The target is the bacterial protein Pathogenicity locus.

Target sequence: MPFSKEEKEALIELKGVGPTVIKRFEEIGIHSLEELKQYNAEDIAETVASMLNTTCWKNSPQAKSAINAAISLAKK

Starting minibinder: GIRYFYAELIRRTGGKEVVIDAVEGEVDVKDLDKIVDAIKKMLKKNGVDADDILREAAKALKEHPEKSEYKFITEKGNIIVDIMMLN

Structure prediction before any mutation:
């Protein structure tokens, strides 16, 4: 089940969080803010990097900042 | 709109891949050529000759600007440039 429309609308207001980041969350099994709030950014970044067979996602400061913002939103 | 990119310079030797440099930035979607400029500067900084990668990156960004991932490898297979678009 994907993120709801309301959840997506809240997420895309965050710097660096757009359809691509939301898609990456869903691809690794995170489908709601309730689920997202249980993770840390390093674990998400490493999981995405492994899925895409790239080091970029785990090494990018911009990606970590976007994921942290999304987690912070989820914890509100 | 703004695109957020992160690019890595990777040296491959005997099947081993090592990230030797990286660059990130924000570029207007109308100015994706600036990503190629950033990669060119990174290659020059590291003394790496990979004009084939620069040509292929310019072509790929022009023809497929919407992609989130780009990977380019030299003909010899010893240099990789890997580009991530966050959005």
């Amino acid at each position: 089940m994907p993120f709801s429309k309301e959840e997506k609308e809240a997420l895309i207001e965050l710097k660096g969080v757009g359809p691509t980041v939301i898609k990456r969350f869903e691809e690794i099994g995170i489908h709601s803010l309730e689920e997202l709030k249980q993770y840390n950014a390093e674990d998400i970044a490493e999981t995405v990097a492994s899925m895409l067979n790239t080091t970029c996602w785990k090494n990018s400061p911009q990606a970590k900042s976007a994921i942290n913002a999304a987690i912070s939103l989820a914890k509100k | 709109g703004i695109r957020y990119f992160y690019a890595e310079l990777i040296r491959r030797t005997g099947g081993k891949e090592v990230v030797i440099d990286a660059v990130e930035g924000e570029v207007d979607v109308k100015d994706l050529d600036k990503i190629v400029d950033a990669i060119k500067k990174m290659l020059k900084k590291n003394g790496v000759d990979a004009d084939d990668i620069l040509r292929e990156a310019a072509k790929a960004l022009k023809e497929h600007p919407e992609k989130s991932e780009y990977k380019f490898i030299t003909e010899k297979g010893n240099i990789i440039v890997d580009i991530m678009m966050l959005n």

Nothing here comes from a binding experiment; structures and outcomes alike are predictions.

The first step is D82→V in the binder's strand 4, and it is strongly disfavored by the calculation. D82 hydrogen-bonds to target T54 and rests against target C56. Valine keeps the C56 contact, but its side chain cannot form the hydrogen bond, and the bond from binder E69 to target W57 also disappears. Losing these polar links may explain the result. The starting design remains the template, the best design so far and the basis for the next variant.

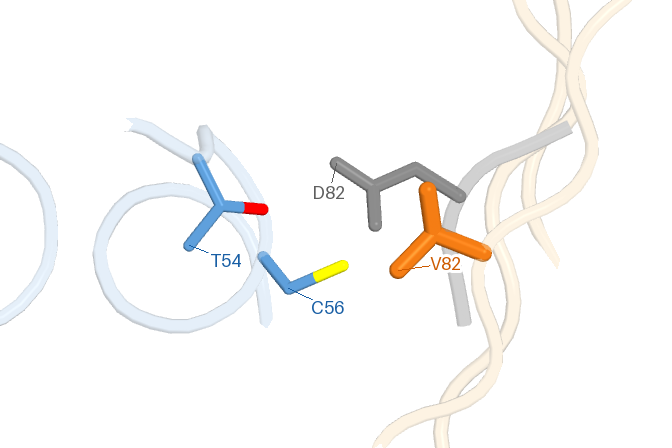
D82→V beside target T54 and C56, with the old side chain gray, the new one orange and target residues blue. Only one of the repeated predictions is pictured each time, with dashes for its possible hydrogen bonds; the text counts only contacts that most of the models share.

With M84→L, also in strand 4, the variant comes out ahead in the prediction. Methionine lies against target C56, W57 and S60, while leucine keeps only C56 and W57. Binder E24 also loses its hydrogen bond to target Q62, and binder D82 its contact with target C56. The contacts alone do not explain the gain, though the less flexible leucine may suit this hydrophobic patch. L84 joins the template.

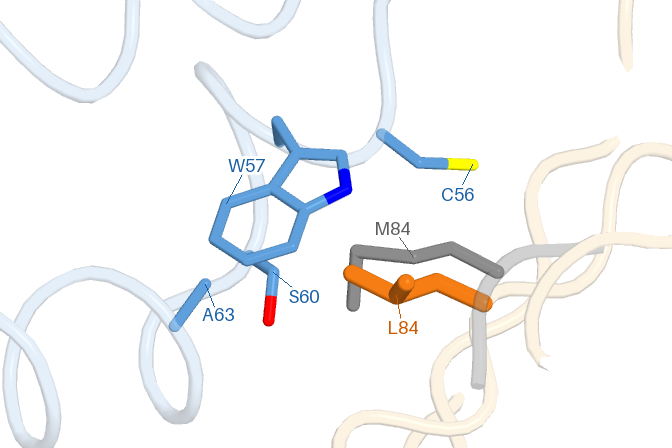
M84→L among target C56, W57, S60 and A63.

Next, E24→L in strand 2 is paired with L86→G in strand 4, and the predicted effect is strongly negative. The variant cannot be placed reliably on the target. In the template, E24 lies against target P61 and Q62, while L86 nestles among target G16, V21, W57, Q62 and A63. Glycine would leave that largely hydrophobic site empty and could loosen the strand, although the two substitutions cannot be judged separately.

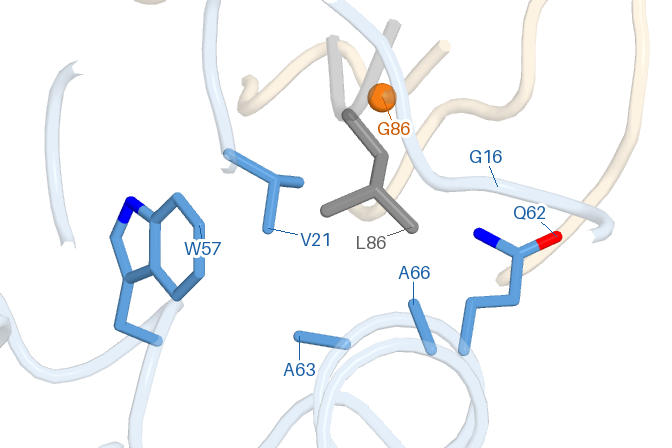
L86→G overlaid on the template's pose, with target G16, V21, W57, Q62 and A63.

Combining F5→Q in strand 1 with L86→V puts the variant far behind in the prediction. Its binding mode is again uncertain. Binder F5 hydrogen-bonds to target Q62 through its backbone, which glutamine could in principle also do, but the aromatic ring is gone. Valine is hydrophobic yet shorter than leucine, and may not reach as far toward target V21 and W57. Either change could be responsible.

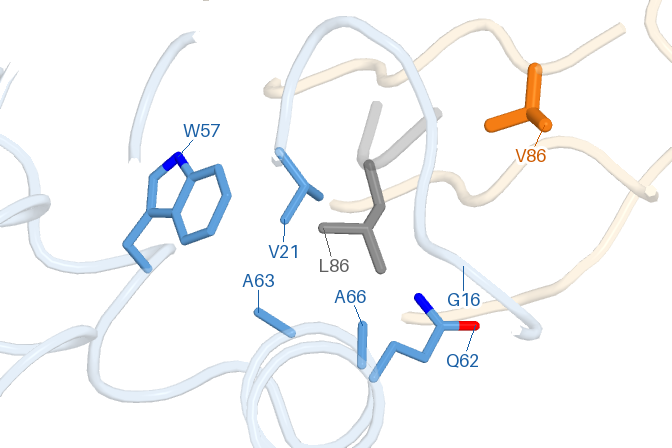
L86→V superimposed on the template's pose, near target V21, W57 and A63.

G1→S at the binder's N-terminus, together with G25→Q in strand 2, is favored by the calculation. Position 1 has no persistent target contact before or after, and position 25 only grazes target Q62 in both. Elsewhere, binder Y4 gains contact with Q62 and binder D82 regains target C56, while binder L86 loses target G16 and Q62. Replacing a glycine within a strand may steady the sheet, but that is an inference and neither substitution is tested alone. Both enter the template.

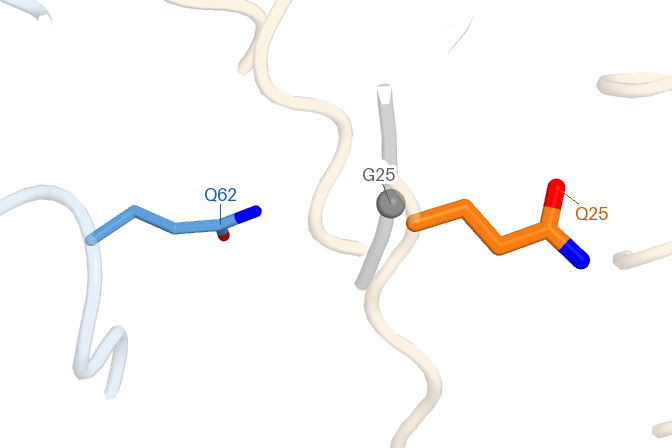
G25→Q next to target Q62.

The following step combines E24→V with D82→V, and its predicted effect is negative by a wide margin. V24 sits more closely against target P61 and Q62 than the glutamate does, while V82 again gives up the hydrogen bond to target T54. Since D82→V fares badly alone, it is the likelier cause, and the added contact at position 24 does not rescue it.

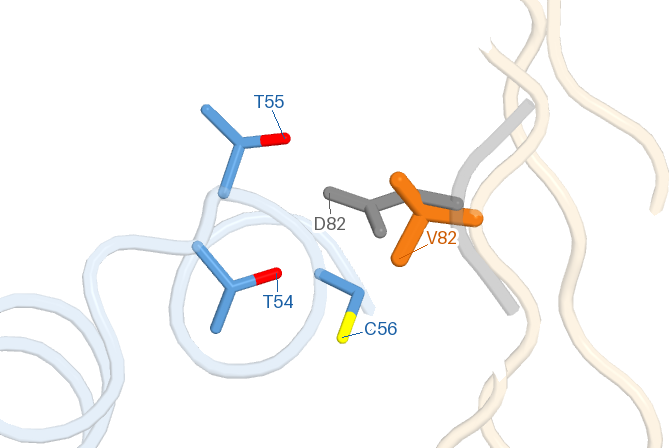
D82→V with target T54, T55 and C56.

E8→P in strand 1 and E24→D together come out far behind in the prediction. No dependable model of the complex results. Binder E8 hydrogen-bonds to target T55 and N59 and lies along T55 and C56, whereas binder E24 only brushes target P61 and Q62. Proline removes the carboxylate and also lacks the backbone NH used in strand pairing. That makes it the stronger suspect, though the step does not isolate it.

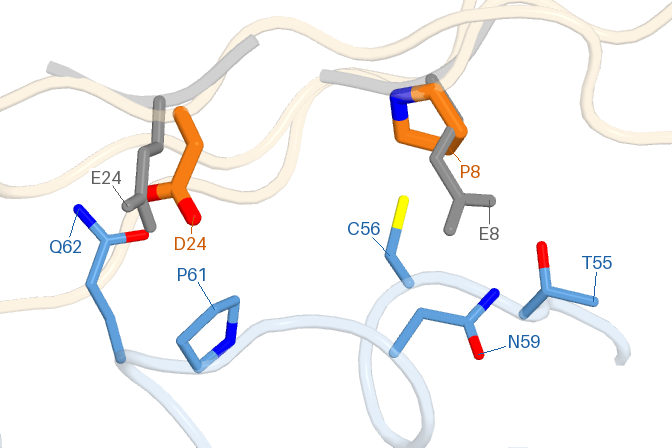
E8→P and E24→D laid over the template's pose, with target T55, C56, N59, P61 and Q62.

Pairing I10→K in strand 1 with E69→N in strand 3 is heavily disfavored by the calculation. K10 gains a hydrogen bond to target T55, which isoleucine hardly reaches. However, E69 forms a salt bridge with target R24 and a hydrogen bond to target W57, and the shorter, neutral asparagine keeps neither. Nearby bonds rearrange as well: binder S68 switches from target T20 to R24, and binder N87 loses its backbone bond to target G16. The losses around position 69 plausibly outweigh what lysine adds.

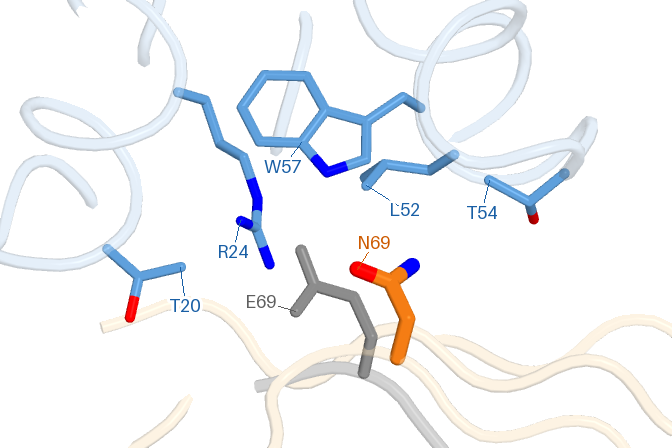
E69→N surrounded by target T20, R24, L52, T54 and W57.

For N87→E, at the binder's C-terminus, the predicted effect is positive. Asparagine makes a backbone-to-backbone hydrogen bond with target G16. Glutamate instead lies against target P19 and hydrogen-bonds to both the backbone and the side chain of target T20. These residues begin a helix, where exposed NH groups and the helix dipole tend to welcome a negative charge, which probably accounts for the gain. Binder S68 also trades T20 for target R24, and binder E69 gains contact with target L52. E87 is carried forward.

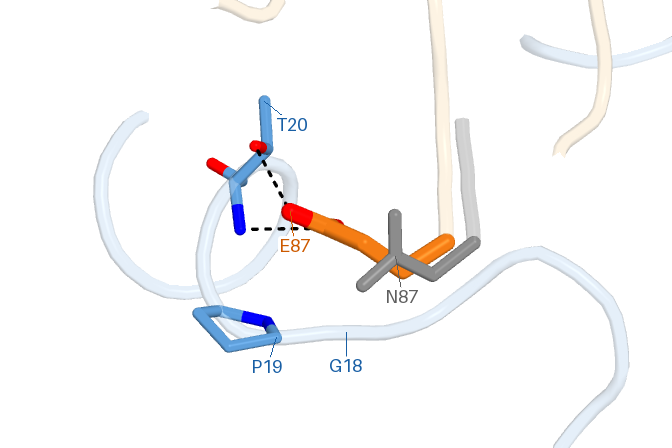
N87→E alongside target G18, P19 and T20.

Y4→N in strand 1 comes out far behind the template in the prediction. The tyrosine covers target K15 and G16 in a loop and also reaches target Q62. With asparagine, the binder finds no well-defined position. A small amide presumably cannot replace the broad surface that a ring offers to a glycine backbone and a lysine's aliphatic stem.

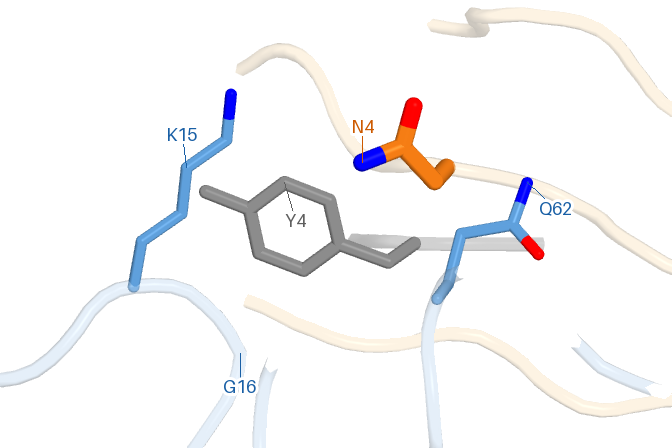
Y4→N near target K15, G16 and Q62.

When Q25→M and E69→M are made together, the predicted effect is roughly neutral. M25 gains a backbone hydrogen bond to target Q62. M69 gives up the salt bridge to target R24 and the hydrogen bond to target W57, but lies against target L52 and T54. Nonpolar contact from a long side chain may stand in for the polar bonds, or a gain at position 25 may mask a loss at 69. The template is unchanged.

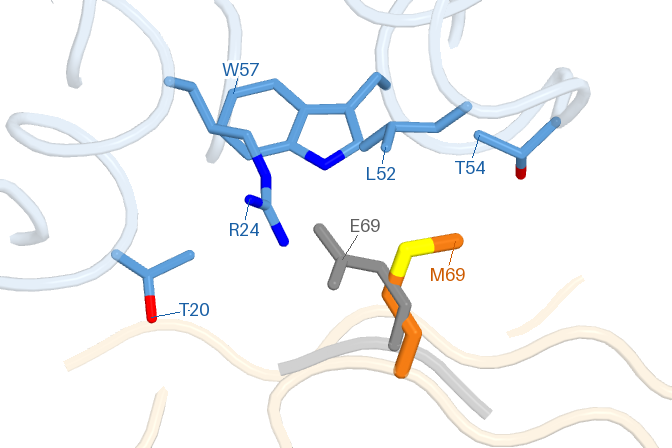
E69→M with target T20, R24, L52, T54 and W57.

The substitution Y4→R is strongly disfavored by the calculation. Arginine makes a backbone hydrogen bond to target Q62 but loses the tyrosine's contacts with target K15 and G16. The salt bridge between binder E26 and K15 disappears too. A positive charge beside that lysine may add to the penalty, but neutral asparagine also fares badly here, so loss of the ring is the simpler explanation for both.

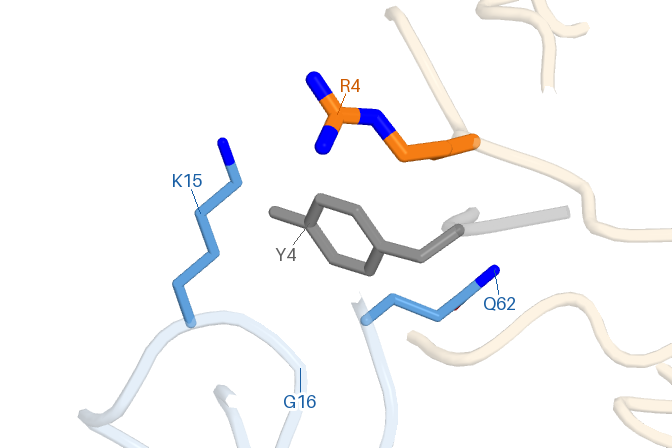
Y4→R beside target K15, G16 and Q62.

F5→T, made alone, has a large negative predicted effect. The complex is no longer modelled with confidence. The contacts do not explain this, since F5's hydrogen bond to target Q62 uses its backbone, and threonine generally suits a strand. The phenyl ring may instead support the binder's own fold and hold strand 1 in position.

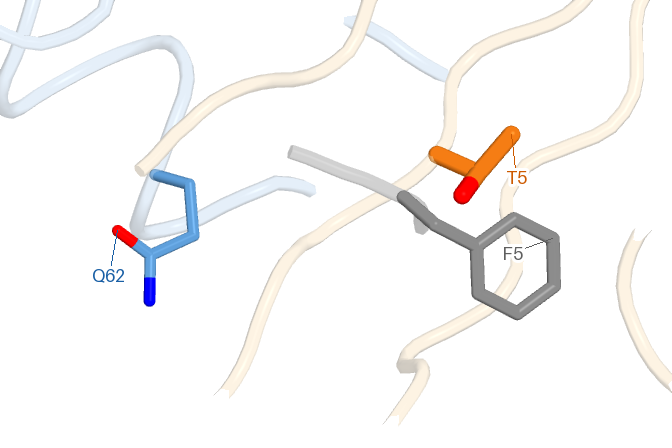
F5→T and target Q62.

A variant carrying Q25→I and D82→H falls far behind in the prediction. It has no reliable placement, even though both original residues are peripheral in this template: Q25 skims target Q62, and D82 now only skims target T54, T55 and C56. Lost contacts therefore say little. Histidine may be too bulky here, or the small, charged aspartate may matter in itself, which would also fit the valine results. A contribution from I25 cannot be excluded.

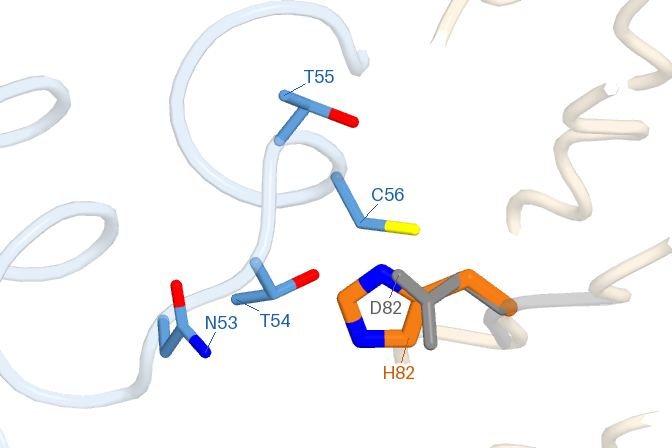
D82→H placed on the template's pose, with target N53, T54, T55 and C56.

The calculation strongly disfavors E8→R combined with E26→F in strand 2. Once more the binding mode is unresolved. Arginine reverses the charge of the side chain that bonds to target T55 and N59, and phenylalanine cannot keep E26's salt bridge to target K15. Both changes remove a well-matched acid, and their shares of the loss are unknown.

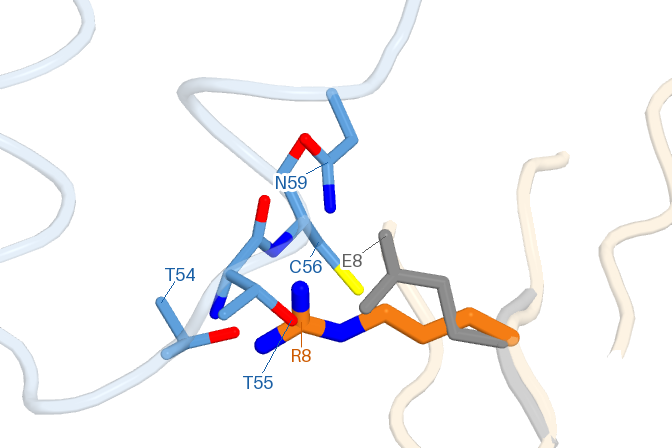
E8→R overlaid on the template's pose, near target T54, T55, C56 and N59.

With F5→N and E26→W, the predicted effect is strongly negative. N5 has no lasting contact with the target, so the backbone bond to target Q62 is gone. W26 leans on Q62 in place of the salt bridge to target K15. Binder Y4 also leaves target K15 and G16, and binder L86 leaves target V21. This wider shift fits a role for F5 in positioning strand 1, although the tryptophan could also cause it.

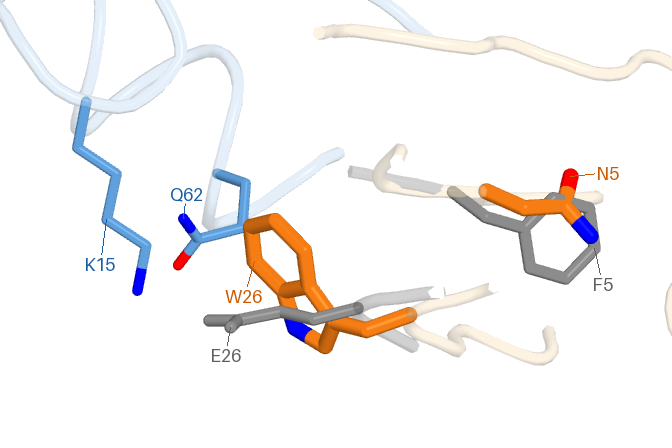
F5→N and E26→W with target K15 and Q62.

K71→T in strand 3 comes out behind in the prediction. Lysine makes only glancing contact with target N53, and threonine makes no consistent contact at all. Binder S68 moves from target R24 back to T20, while binder L86 loses touch with T20. The cost may be indirect, since so slight a contact at position 71 hardly explains it. The template keeps K71.

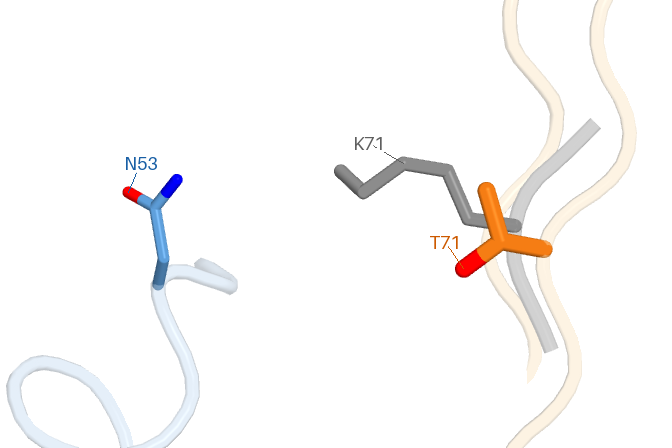
K71→T near target N53.

The best design overall carries G1→S, G25→Q, M84→L and N87→E. It comes out far ahead of the starting design in the prediction, and its interface is modelled with confidence.

Final sequence: SIRYFYAELIRRTGGKEVVIDAVEQEVDVKDLDKIVDAIKKMLKKNGVDADDILREAAKALKEHPEKSEYKFITEKGNIIVDILMLE

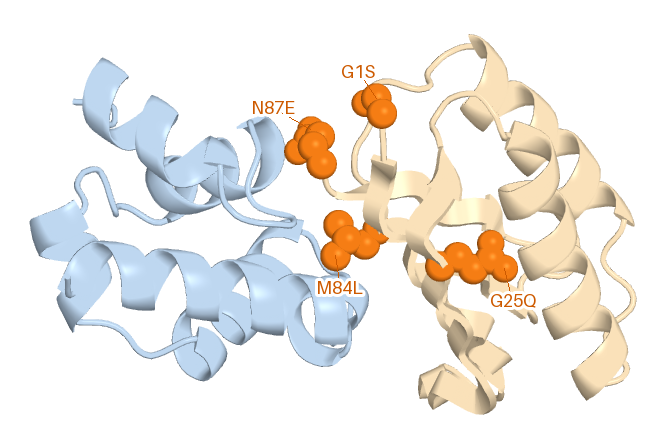
The whole final complex, with the target pale blue, the binder pale orange and the side chains that differ from the start as orange spheres.

For this target, the predictions favor a sheet that presents hydrophobic side chains bordered by acidic ones. On strand 4, leucine is preferred to methionine at position 84, against target C56 and W57, and L86 fills the site formed by target T20, V21, W57 and A63. On strand 1, they favor aromatic rings: Y4 over target K15, G16 and Q62, and F5, probably as structural support. Binder Y6 covers target C56, N59, S60 and P61, though no step varies it.

Around this center, the favored design pairs binder E8 with target T55 and N59, binder E26 with target K15, and binder E87 with the start of the target helix at P19 and T20. Of these acids, only E87 is tested alone. Binder position 69 appears to want a long side chain, either glutamate reaching target R24 and W57 or possibly methionine against target L52 and T54. The predictions also favor keeping binder D82 and K71 despite their light contacts, and prefer S1 with Q25 to the two glycines. They argue against removing the rings at positions 4 and 5 and, on the evidence of paired substitutions, against shortening L86 or E69, putting proline or arginine at position 8, or replacing E26 with an aromatic residue.